# Reading a minibinder's interface with OsmC

The binder covers a mostly helical surface of the stress-induced protein OsmC, where lysines, histidines and threonines lie among hydrophobic side chains. It is a 79-residue minibinder that meets this surface mainly through its second and third helices. All structures and outcomes here are computed predictions, and real binding may differ.

Target sequence: MTSKITYNGNLRTTCEHIKSGNTFITDAPTDNNGKGEAFSPTDTVVTALASCMLTVMGIKADQLNVDMINATAEVVKIMASNPRRISKIDMVIKLPKSYDEKTKSILEHTANTCPVHFSLHPDIEKNISFVYG

Starting binder: SRLVRELRRLKQEQIELKEIFEGIKDERLRKQNIPILELGIKAAEVFLNNESTDKELEIFSDDLRQSIALLRYIAKKNN

Co-folded model of the target and the binder:
Amino acid sequence: MTSKITYNGNLRTTCEHIKSGNTFITDAPTDNNGKGEAFSPTDTVVTALASCMLTVMGIKADQLNVDMINATAEVVKIMASNPRRISKIDMVIKLPKSYDEKTKSILEHTANTCPVHFSLHPDIEKNISFVYG
Amino acid sequence: SRLVRELRRLKQEQIELKEIFEGIKDERLRKQNIPILELGIKAAEVFLNNESTDKELEIFSDDLRQSIALLRYIAKKNN
């Protein structure tokens, strides 16, 4: 079992990662009857893409003995209507250093091939850019 | 060396896989995956055109093998 999700009322959930016991909450967004006081469910989808990209980049960085501590991803979720769905994800990944071309090449390739990227609906447009230190 | 030849083979696999995607009818799959293959081909050229250690070649070849496996799966599912 990966997770247990409990509906707490007021359009909020508690999400437990079973193996670790770690938790987070969700709240519906203000444009969908919520108060917007935590990640919405669709916010977690776009945030998971960014987290996956940084994670696989970190794996390659460790293998290459390259430091990317304090790298960030800034993410904009864009919703469409009819039906309500994520239509676009805009992302800027900021790396803390300027690396050589081989390192940049593998980091960008591994990020763009992360498993979450391939698991998302192909209609979602992704605009991902990398900025170095 | 053996590792350089393996990277050239992986680059060629990406070129062939790109040709397969160019023939896939679903434009969304072409738009999503062809740029990824182009990025992998360019990255292979960077490694082939610069001095690279055996460790660097192995790390990048592993990265390419994983992405090729995923893209082959996607191409097969849409044949």

Each step makes substitutions in the template, meaning the best design so far.

## Step 1: p.Val46Ala

Q: Binder Val46, in helix 2, rests against target Glu101 and Lys102. What happens when it shrinks to alanine?

A: The design ranks about the same, and the template stays. Ala46 reaches both residues, suggesting that valine's branches add little.

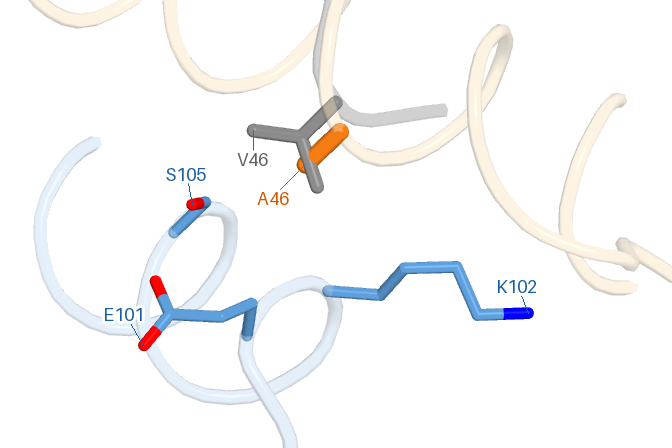
p.Val46Ala, with the old side chain gray, the new one orange, and target Glu101, Lys102 and Ser105 blue. Each close-up shows one of several predicted models, with close polar atoms joined by dashes; only those that persist from model to model count as bonds in the text.

## Step 2: p.Ser52Phe + p.Leu71Lys

Q: Binder Ser52, in a loop, hydrogen-bonds to target Lys102, while Leu71 in binder helix 3 touches target Phe118. How do phenylalanine and lysine fare in their places?

A: The pair ranks far lower and is dropped. The binder cannot be placed reliably, so its contacts are unknown. Losing a hydrogen bond or putting charge into a hydrophobic contact could each be responsible.

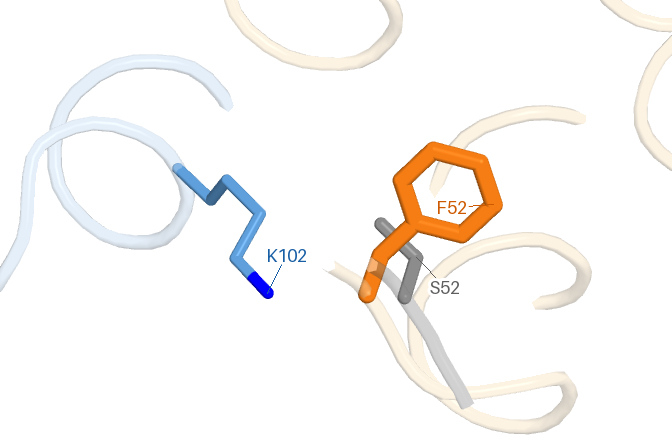
p.Ser52Phe beside target Lys102.

## Step 3: p.Leu70Thr

Q: Binder Leu70, in helix 3, also lies against target Phe118. What does a smaller, more polar threonine do?

A: It ranks higher, and p.Leu70Thr enters the template. Thr70 still touches target Phe118, while target His117 exchanges its contact with binder Gln32 for one with binder Ile36. Less bulk may let the helices settle differently.

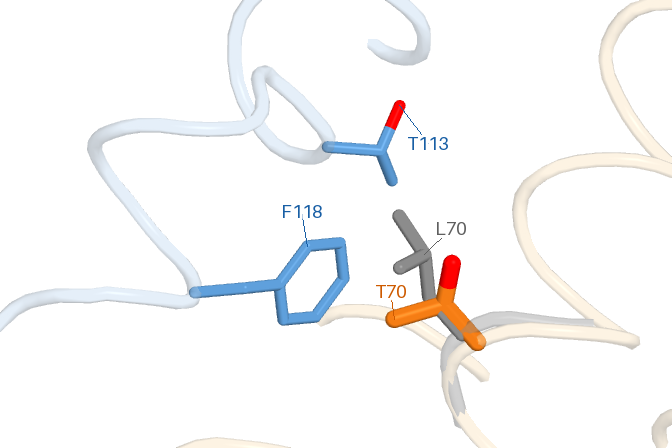
p.Leu70Thr with target Thr113 and Phe118.

## Step 4: p.Asp63Asn

Q: Binder Asp63, in helix 3, forms a salt bridge with target Lys60 and hydrogen bonds with target His109 and Thr110. How does asparagine, its neutral counterpart, compare?

A: This is a poorer predicted binder, so aspartate stays. Asn63 keeps the hydrogen bonds but loses the salt bridge, which suggests that the charge itself matters.

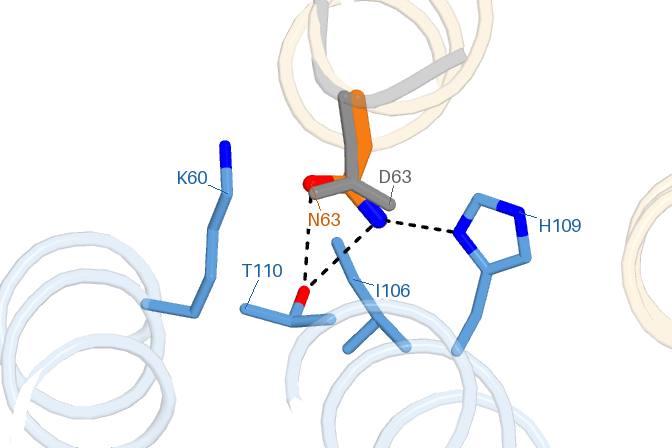
p.Asp63Asn among target Lys60, His109 and Thr110.

## Step 5: p.Glu56Gln

Q: Binder Glu56, in helix 3, pairs its charge with target Lys102. What follows when the acid becomes an amide?

A: The variant ranks worse and is set aside. Gln56 hydrogen-bonds to the same lysine, probably an incomplete replacement for the attraction between opposite charges.

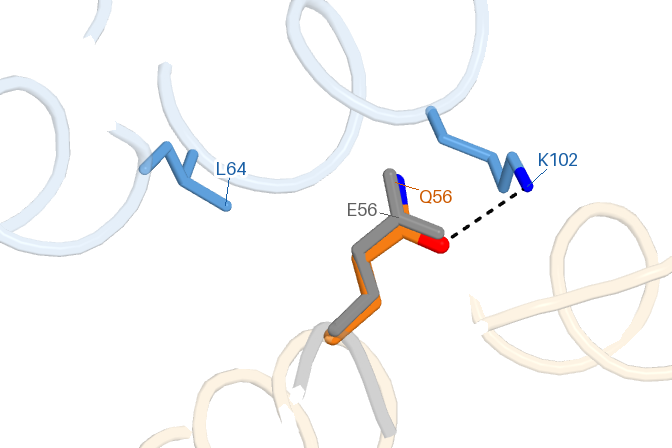
p.Glu56Gln near target Leu64 and Lys102.

## Step 6: p.Ile36Tyr + p.Lys55Glu

Q: Binder Ile36, in helix 2, contacts target His117 and Phe118, and binder Lys55, in helix 3, hydrogen-bonds to the backbone of target Gln63. What comes of adding a ring at the first and reversing the charge at the second?

A: The result is far inferior by the score, and neither substitution is kept. No dependable bound arrangement emerges. Tyrosine may crowd its neighbors, and glutamate cannot donate lysine's hydrogen bond, but the effects cannot be separated.

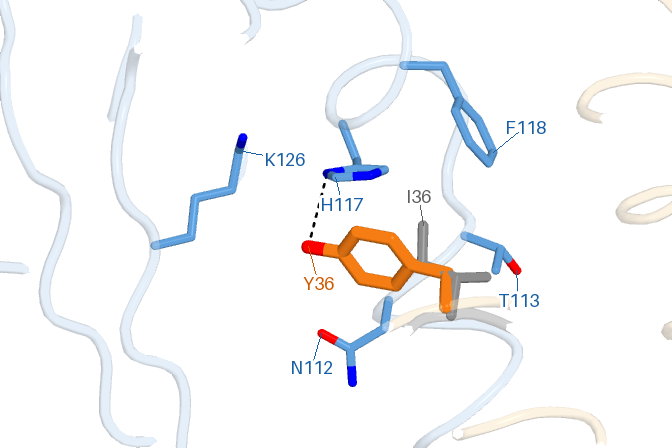
p.Ile36Tyr with target Thr113, His117 and Phe118.

## Step 7: p.Val46Ile

Q: Binder Val46 still sits against target Glu101 and Lys102. Does an extra carbon matter?

A: The ranking is essentially unchanged, so valine remains. Ile46 touches the same partners, as alanine does, so this position seems tolerant of modest size changes.

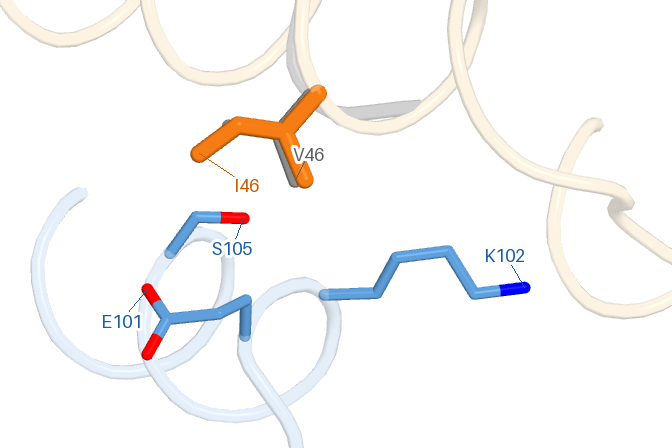
p.Val46Ile beside target Glu101, Lys102 and Ser105.

## Step 8: p.Ile36Met + p.Phe60Tyr

Q: Binder Ile36 meets target His117 and Phe118, while binder Phe60, in helix 3, leans on target Ile106. How do a flexible methionine and a hydroxyl-bearing ring perform?

A: Together they rank far worse and are discarded. Met36 touches target Thr113 and His117 but leaves Phe118, and Tyr60 reaches target His109 as well as Ile106. The lost hydrophobic contact or a crowded hydroxyl could explain the drop.

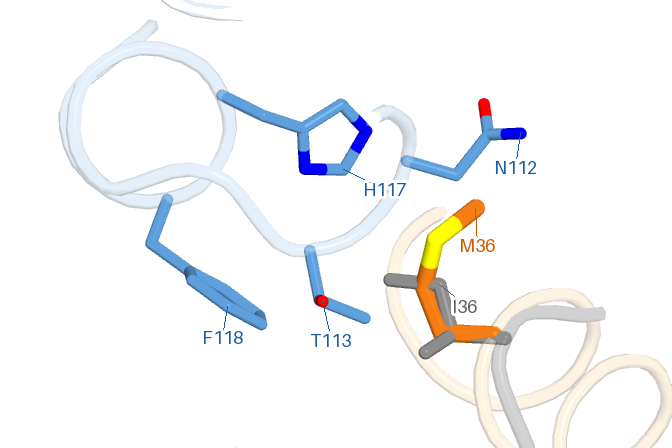
p.Ile36Met near target Thr113, His117 and Phe118.

## Step 9: p.Asp63Arg

Q: Binder Asp63 engages target Lys60, His109 and Thr110. What if it becomes a long, positive arginine?

A: The design ranks lower, leaving the template as it is. Arg63 hydrogen-bonds to target Thr113 but gives up the original hydrogen bonds and salt bridge. As with asparagine, the likely lesson is that target Lys60 prefers an acidic partner.

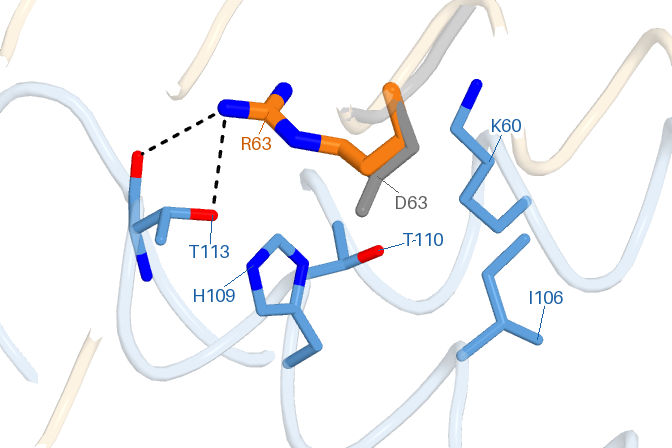
p.Asp63Arg among target Lys60, His109, Thr110 and Thr113.

## Step 10: p.Gln32Ala

Q: In the template, binder Gln32 of helix 2 touches Pro122 in a target loop. What does trimming it to alanine do?

A: The two designs rank about level, and glutamine stays. Ala32 keeps the proline contact, which apparently needs no long polar side chain.

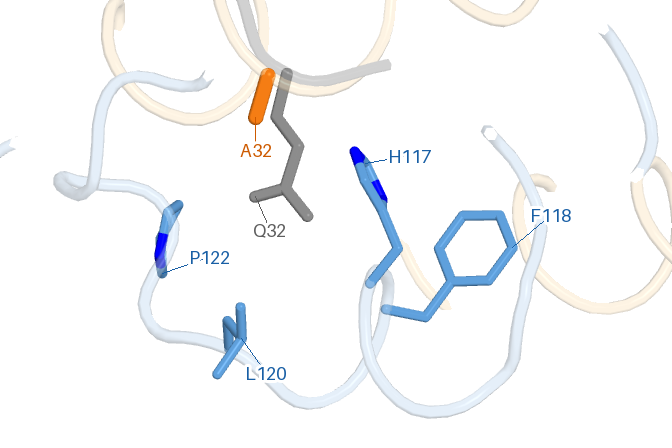
p.Gln32Ala with target His117, Phe118 and Pro122.

## Step 11: p.Phe47Tyr + p.Thr70Gln

Q: Binder Phe47, in helix 2, covers target Lys102 and Ile106, and binder Thr70 touches target Phe118. How do tyrosine and glutamine compare?

A: They are roughly equivalent by the score and are not carried forward. Tyr47 loses target Ile106 but stays against Lys102 and hydrogen-bonds to its backbone, while Gln70 retains target Phe118. Gains and losses may cancel.

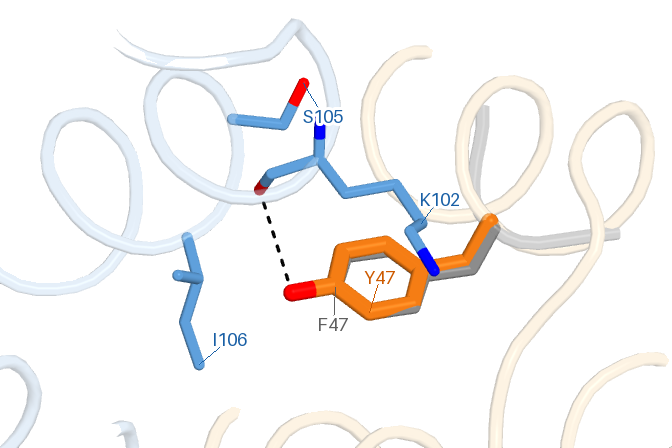
p.Phe47Tyr beside target Lys102, Ser105 and Ile106.

## Step 12: p.Ala43Leu + p.Phe47Leu

Q: Binder Ala43 touches target Ser105, one helical turn from binder Phe47 with its target partners Lys102 and Ile106. What happens with leucine at both?

A: The pair makes a poorer predicted binder and is dropped. Leu43 adds contacts with target Ile106 and His109, but Leu47 keeps only target Lys102, and binder Asp63 loses its hydrogen bonds. Redistributing bulk may disturb that polar network, though neither substitution is tested alone.

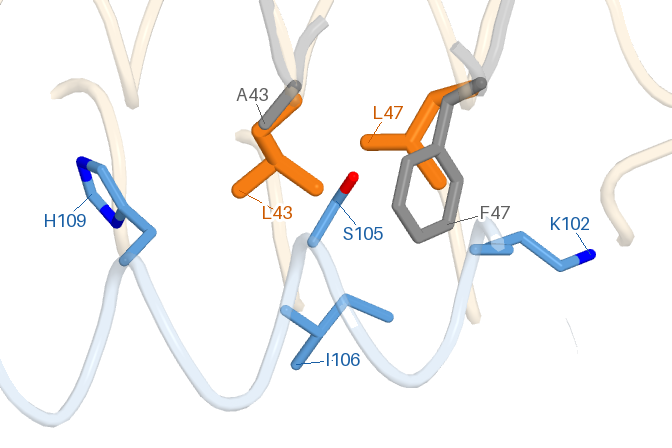
p.Ala43Leu + p.Phe47Leu with target Lys102, Ser105, Ile106 and His109.

## Step 13: p.Phe47Glu

Q: Binder Phe47 lies against both the charged Lys102 and the hydrophobic Ile106 of the target. How does glutamate fare there?

A: It ranks worse, so phenylalanine remains. Glu47 only grazes the lysine and misses the isoleucine, and binder Leu39 loses target His109. A broad ring seems to suit this spot more than an opposite charge does.

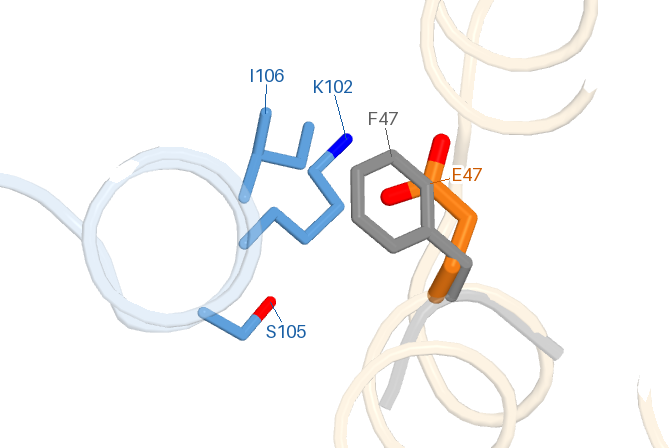
p.Phe47Glu near target Lys102, Ser105 and Ile106.

## Step 14: p.Thr70Lys

Q: Binder Thr70 rests on target Phe118. What does lysine bring?

A: The variant is inferior by the score, and threonine stays. Lys70 keeps that contact and hydrogen-bonds to the backbone of target Thr113. However, binder Ile36 and Ser67 lose target His117 and Thr113, respectively, which may outweigh the new bond.

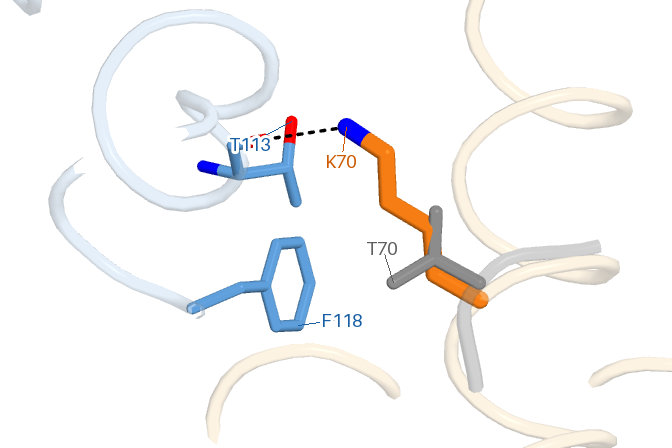
p.Thr70Lys with target Thr113 and Phe118.

## Step 15: p.Phe60Val

Q: Binder Phe60 contacts target Ile106. What follows when its ring gives way to a small, branched valine?

A: The design ranks far higher, and p.Phe60Val joins the template. Val60 still meets target Ile106, and binder Val46 gains target Ser105. These modest contact changes hardly explain so large a gain; perhaps the ring is too bulky for a close fit.

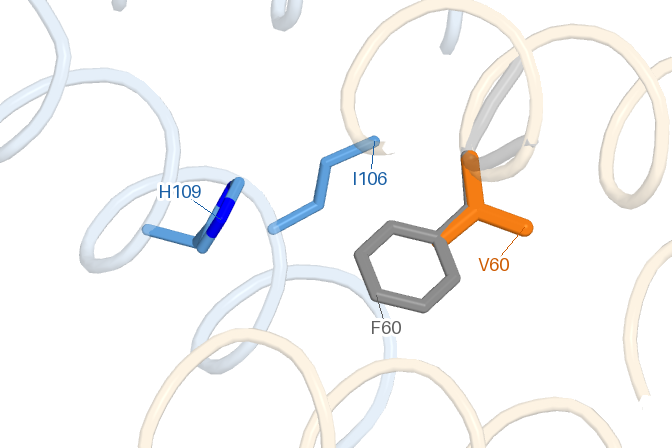
p.Phe60Val beside target Ile106 and His109.

## Step 16: p.Pro35Lys + p.Asp63Glu

Q: Binder Pro35, in helix 2, has no consistent target partner. Binder Asp63 now touches target Lys60 and Ile106, without a salt bridge, and hydrogen-bonds to target His109 and Thr110. What do lysine and glutamate change?

A: The pair ranks better, and both are kept. Glu63 forms a salt bridge with target Lys60, retains the hydrogen bonds and adds one to the backbone of target Thr110. Lys35 only brushes target Asn112, Lys126 and Ile128, while binder Arg28 loses its salt bridge to target Asp123. The acid's longer reach or removal of a helix-straining proline may help, but neither can be credited alone.

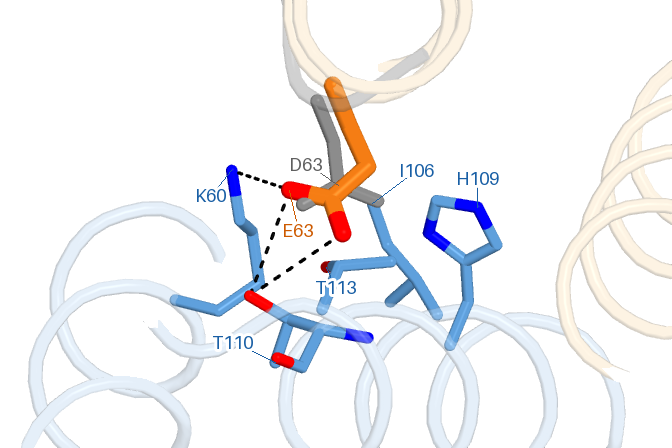
p.Asp63Glu among target Lys60, Ile106, His109 and Thr110.

## The resulting design

The best design carries p.Pro35Lys + p.Phe60Val + p.Asp63Glu + p.Leu70Thr and ranks far higher than the start.

Final sequence: SRLVRELRRLKQEQIELKEIFEGIKDERLRKQNIKILELGIKAAEVFLNNESTDKELEIVSDELRQSIATLRYIAKKNN

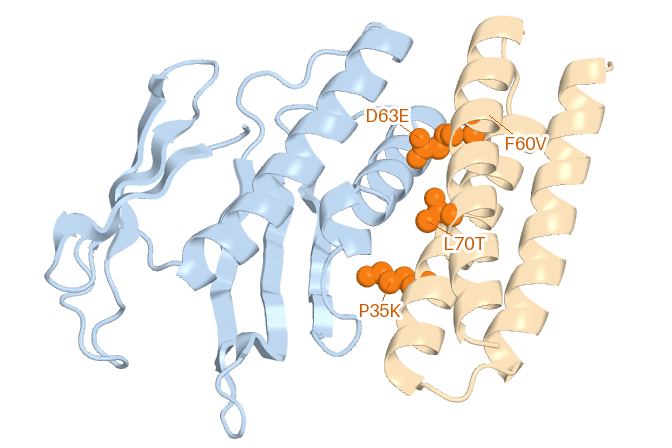
The whole final complex, with the target pale blue, the binder pale orange and side chains that differ from the start as orange spheres.

## What OsmC wants from a binder

The predictions favor acids at binder positions 56 and 63, facing target Lys102 and Lys60, with the acid at 63 also hydrogen-bonding to target His109 and Thr110. An amide at either position, or arginine at 63, ranks lower.

Around target Ile106, they favor a compact valine at binder position 60 and an aromatic ring at 47. Around target Phe118, they favor threonine over leucine or lysine at binder position 70, alongside the binder's hydrophobic Ile36, Leu71 and Ile74. Replacing Ile36 or Leu71 looks risky, although that evidence comes only from paired substitutions.

Binder positions 32 and 46 tolerate the changes tried. The predictions argue mainly against neutralizing the two acids, placing bulk at binder position 60 and introducing charge at the hydrophobic contacts.